The site on this chalcone isomerase domain-containing protein from Ochrophyta poses a mixed chemical problem: a greasy N-terminal helix lies alongside short strands and an acidic C-terminal tail. A small helical binder has to meet both kinds of surface.

Target sequence: MMPTRQLFGLVALVLFSGTALAMKEPKTGINFPSTLKGAGSLTKLGVRTKGPVKVYAVGQYDGGPTFLLQMARGVGAEKMSSALADAIKPRCGDADAVEEFKEMLVKGLPNGAPKGLRMAFGTGGGKLSLTINDKSVGCVKSNSLAKAFVGVYSDKKAVCKMLPVEDTE

Starting binder, a 72-residue minibinder with three helices: QSREAKAEAAQNFYRLFMLYRRIKDPRLREEFQRRFLALAEFFRRHGGSPAGREEFRRRVKELFRFVRAAIQ

Every structure and every effect on binding described here is a computational prediction, not an experimental measurement. Each candidate alters the baseline, the best design so far. Changes are always to the binder, and the partners it touches are always target residues.

The first candidate combines Ala10→Lys, Phe32→Ile and Phe36→Tyr. Ala10 rests on target Phe16 and Leu21, Phe32 grazes Leu7, and Phe36 covers Leu7, Phe8 and Val11. The calculation disfavors the set. Lys10 adds a hydrogen bond to the target's Thr19 backbone, but Ile32 has no steady partner and Tyr36 loses Phe8. Thinner packing on the greasy helix may outweigh the new bond.

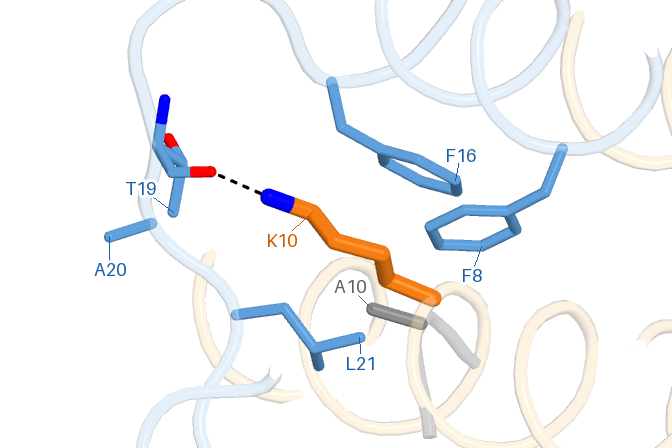
Ala10→Lys near target Phe16, Thr19 and Leu21, with the old side chain gray, the new one orange and target residues blue. These views use one predicted model apiece and draw its polar contacts as dashes; the text counts only contacts that most of the models share.

Next come Arg15→Trp, Arg22→Lys and Arg68→Lys. Arg15 lies against target Met23 and Glu166 and hydrogen-bonds to the Thr168 backbone, Arg22 forms a salt bridge with Glu166, and Arg68 brushes that glutamate. This candidate ranks far worse, with no reliable placement on the target. Both lysines keep their charge, so suspicion falls on the tryptophan beside the acidic tail.

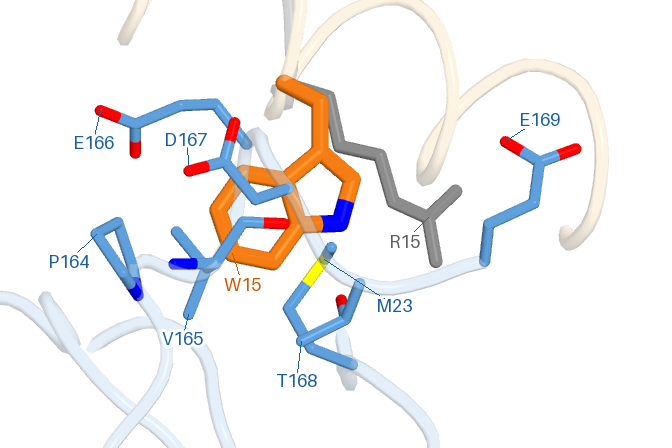
Arg15→Trp laid onto the baseline pose, near target Met23, Glu166 and Thr168.

Tyr14→Gln is tried with Phe32→Tyr and Leu37→Ile. Tyr14 nestles among target Phe8, Leu21, Met23, Ser34 and Val165, hydrogen-bonding to the Leu42 backbone, while Phe32 and Leu37 meet Leu7. The trio is expected to hurt badly, and the modelled pose becomes uncertain. Glutamine probably cannot fill the ring's place, though the other changes may contribute.

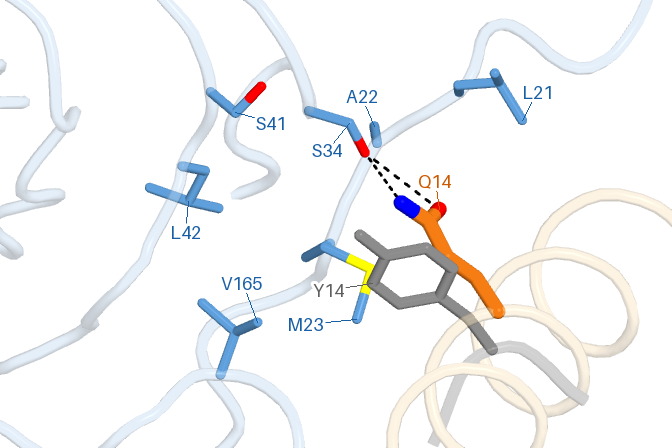
Tyr14→Gln among target Leu21, Met23, Ser34, Leu42 and Val165.

Another candidate carries Gln11→Lys, Tyr20→Gly and Arg29→Gln. Gln11 touches target Met23, Tyr20 covers Thr4 and Leu7, and Arg29 hydrogen-bonds to Thr4. It ranks worse. Lys11 keeps Met23, but Gly20 loses its partners and Gln29 trades the hydrogen bond for contact with Met1. A looser hold on the start of the target helix is a plausible cause.

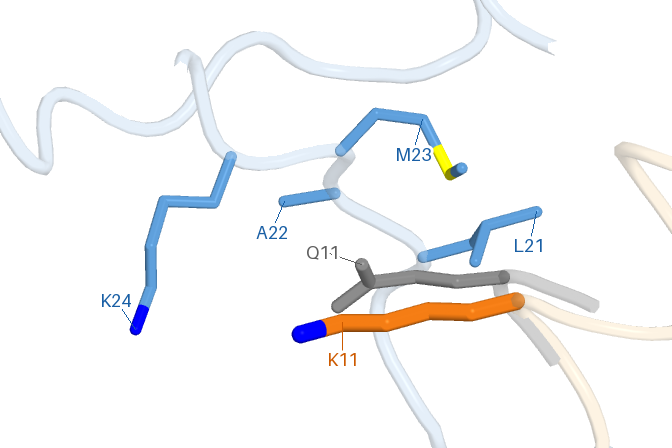
Gln11→Lys beside target Ala22, Met23 and Lys24.

Gln33→Glu alters a residue that meets target Met1, Met2 and Leu7 and hydrogen-bonds to the Met2 backbone. The calculation is essentially indifferent, and the baseline stays. Glu33 retains only Leu7, suggesting that contacts with the chain's very tip count for little.

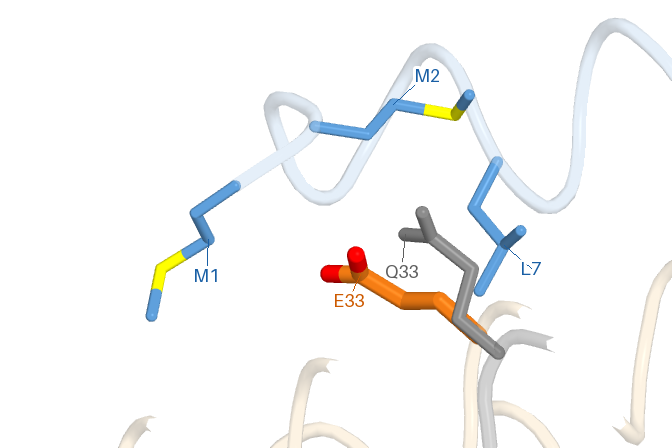
Gln33→Glu with target Met1, Met2 and Leu7.

Ala10→Gly removes the methyl group resting on target Phe16 and Leu21. This is favored by the calculation and becomes the baseline. Gly10 only skims those residues, so added contact is not the explanation. The helix may settle more comfortably with nothing protruding here.

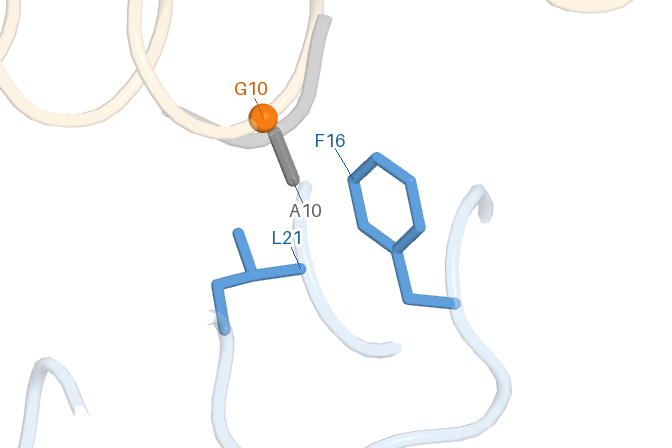
Ala10→Gly facing target Phe16 and Leu21.

Arg15→Ser shortens the side chain lying along target Met23 and Glu166. On its own, it ranks far worse and leaves no dependable pose. The arginine evidently matters, probably because it both reaches across the methionine and brings positive charge to the tail.

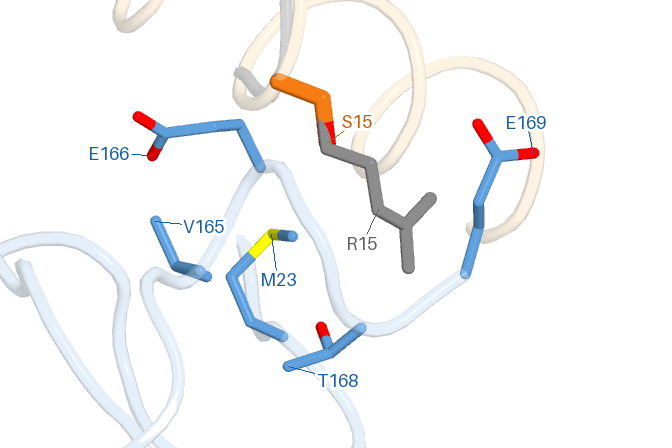
Arg15→Ser laid onto the baseline pose, near target Met23, Glu166 and Glu169.

Asn12→Ala, Phe13→Leu and Phe64→Lys arrive together. Only Phe13 has steady partners, target Val11 and Leu15. The combination is expected to help, and all three changes are carried forward. Ala12 stays off the interface, Leu13 lightly touches Phe8, Val11 and Leu15, and Lys64 forms a salt bridge with Glu169. Binder Gln11 also gains a hydrogen bond to the target's Ala22 backbone. The new charge pair is an appealing explanation, but it is not tested alone.

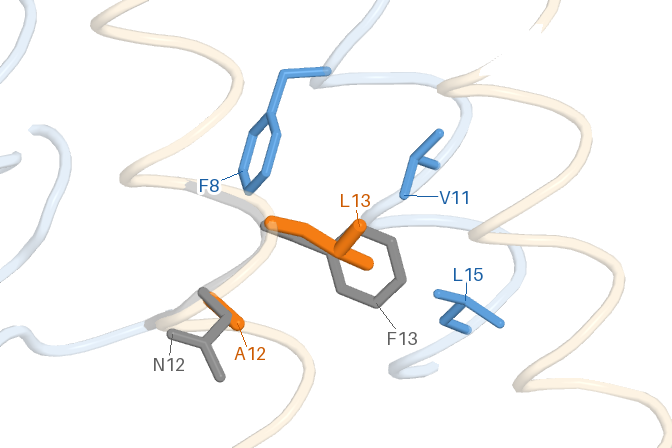
Phe13→Leu and Asn12→Ala near target Phe8, Val11 and Leu15.

Then come Arg15→Asn, Arg21→Tyr and Lys64→Asp. Arg15 now touches target Met23, Glu166 and Glu169, while Arg21 forms a salt bridge with Asp62 and Lys64 with Glu169. The calculation strongly disfavors this candidate and cannot place it with confidence. Stripping positive charges and adding a negative one likely spoils the match to the acidic surface.

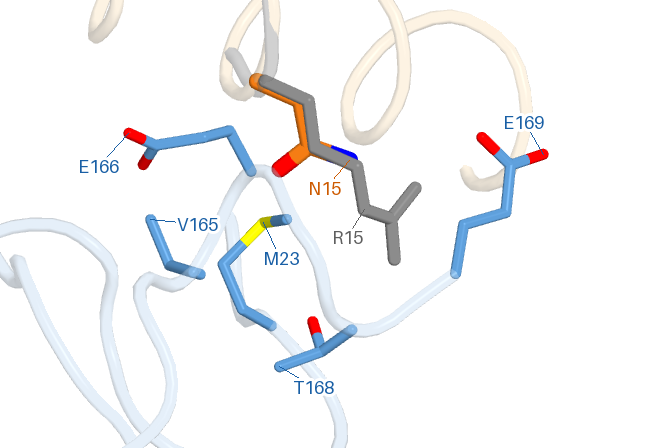
Arg15→Asn laid onto the baseline pose, beside target Met23, Glu166 and Glu169.

Leu13→Trp enlarges a residue in light contact with target Phe8, Val11 and Leu15. The result ranks far worse. The binder shifts, Trp13 lands on target Ser17 and Thr19, and binder Tyr14 loses Phe8 and Leu21. The indole seems too bulky for a space that accepts leucine or phenylalanine.

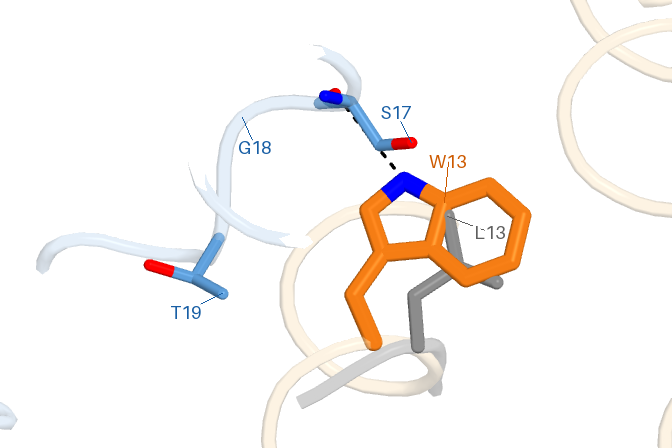
Leu13→Trp near target Ser17, Gly18 and Thr19, with the old binder laid onto the new pose.

Arg15→Glu, Arg22→Glu and Arg29→Trp replace the arginines that meet, respectively, target Met23 and the tail, Glu166, and Thr4. These changes are expected to hurt greatly, and no trustworthy pose emerges. The new glutamates would face the tail's own carboxylates, making repulsion a likely cause.

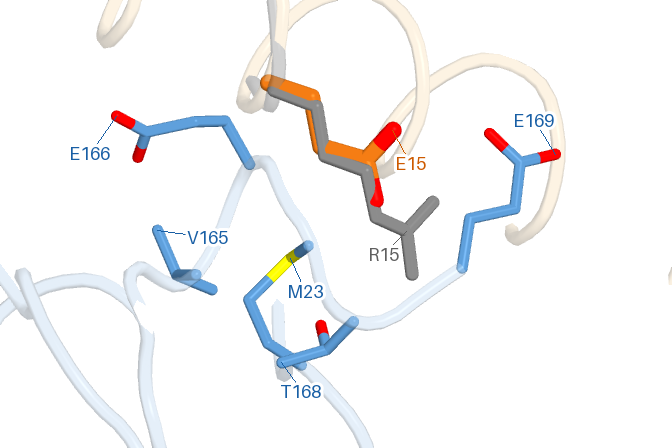
Arg15→Glu laid onto the baseline pose, near target Met23, Glu166 and Glu169.

The following candidate joins Ala40→Tyr, Glu54→Ala and Phe66→Trp. Ala40 touches target Val11, and the other two have no steady partner. It ranks better and becomes the baseline. Tyr40 spans Val11 and Leu15, while Ala54 and Trp66 remain off the interface. Binder Leu13, Tyr14 and Phe17 all gain target Phe16, though Tyr14 gives up Phe8 and Phe17 gives up Thr4 and Leu7. The larger ring may reseat the greasy helix, but indirect effects of the other changes cannot be excluded.

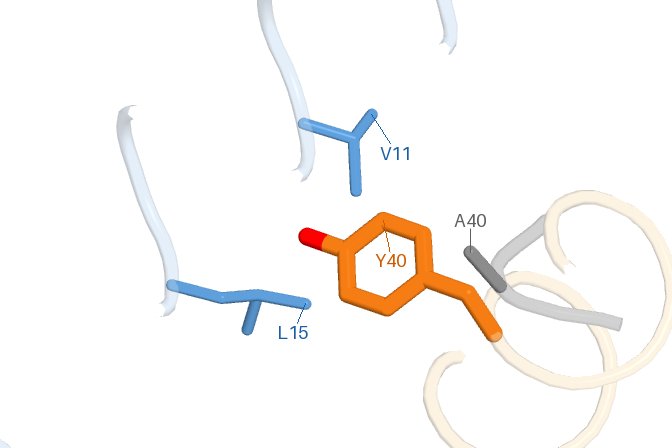
Ala40→Tyr against target Val11 and Leu15.

Tyr14→Ile, Phe17→Ile and Phe32→Tyr all concern aromatic residues. Tyr14 now hydrogen-bonds to the backbone of target Ser34 as well as Leu42, Phe17 contacts Phe8, Ala12 and Phe16, and Phe32 leans on Phe8. The set is heavily disfavored, and its placement is unresolved. Isoleucine offers neither a flat face nor a hydroxyl, which probably costs both packing and hydrogen bonding.

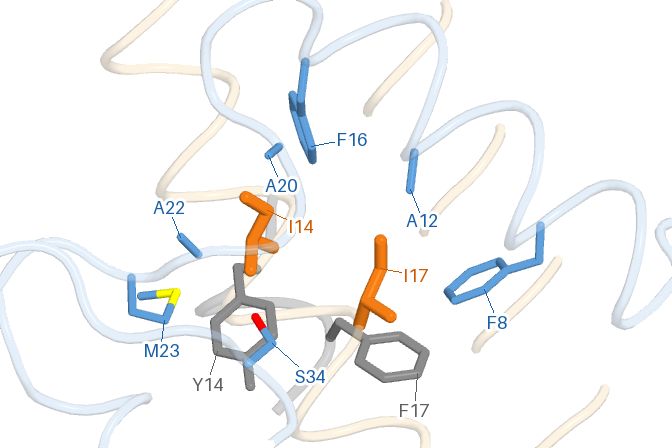
Tyr14→Ile and Phe17→Ile near target Phe8, Phe16, Met23 and Ser34.

Phe32→Ile now appears alone, replacing the ring against target Phe8. The change is expected to hurt. Ile32 finds no lasting contact, and binder Phe17 and Phe36 both lose target Phe16, although Arg68 gains a hydrogen bond to the target's Glu166 backbone. The ring may steady the helix for its neighbors.

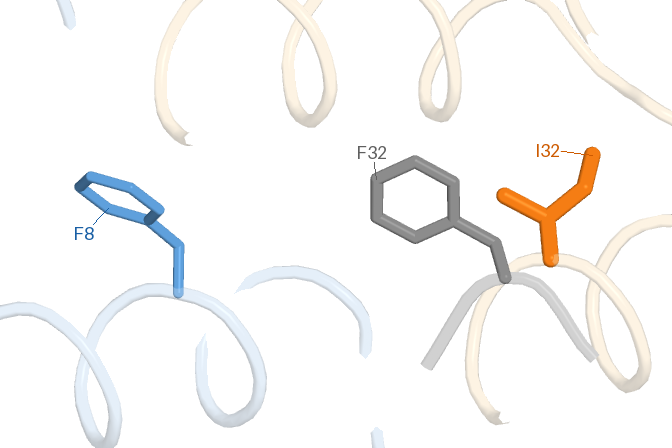
Phe32→Ile beside target Phe8.

Tyr20→Leu swaps another ring that rests on target Phe8. It ranks worse. Leu20 makes no steady contact, and binder Leu13, Tyr14 and Phe17 lose target Phe16 despite some new packing nearer the N-terminus. As with glycine earlier, the smaller residue apparently falls short of the helix.

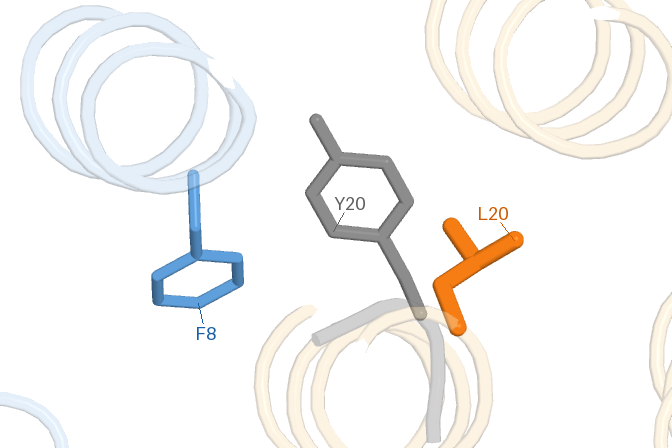
Tyr20→Leu beside target Phe8.

Tyr14→Trp is combined with Gln33→Glu and Ile71→Leu. Tyr14 sits in its pocket, bonded to the target backbone at Ser34 and Leu42. Gln33 touches Phe8, and Ile71 has no steady partner. The calculation disfavors this by a wide margin. Trp14 keeps the packing and adds target Ser41 but loses the hydrogen bonds, Glu33 gains a salt bridge with Arg5, and Leu71 stays clear. Since Gln33→Glu is neutral on the starting design, the missing tyrosine hydroxyl is the leading suspect.

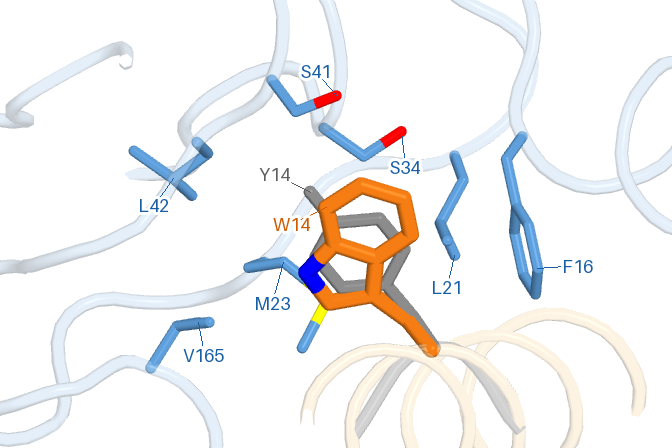
Tyr14→Trp among target Phe16, Met23, Ser34, Ser41 and Leu42.

The best design overall carries Ala10→Gly, Asn12→Ala, Phe13→Leu, Ala40→Tyr, Glu54→Ala, Phe64→Lys and Phe66→Trp. It ranks far better than the start, with a confidently predicted interface.

Final binder: QSREAKAEAGQALYRLFMLYRRIKDPRLREEFQRRFLALYEFFRRHGGSPAGRAEFRRRVKELKRWVRAAIQ

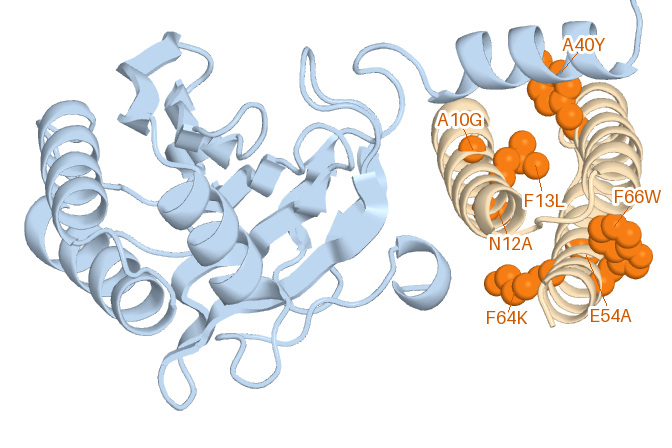
The final complex, with the target pale blue, the binder pale orange and side chains that differ from the start as orange spheres.

The predictions favor tyrosine at binder position 14, packing among target Phe16, Leu21, Met23 and Val165 while bonding to the backbone. Every candidate replacing it ranks far worse, though each carries other changes. They also favor arginine at binder position 15, backed by Arg21, Arg22, Lys64 and Arg68 opposite target Asp62, Glu166, Glu169 and Asp167, respectively. For the greasy helix they prefer rings at binder positions 20 and 32 against target Phe8. Binder Phe17, Phe36, Leu37 and Tyr40 complete that cover, although none is tested alone. Binder position 10 does best with glycine, and position 13 accepts a moderate hydrophobic side chain. The calculation argues against tryptophan at position 13, smaller aliphatic replacements for the rings around target Phe8, and acids facing the tail.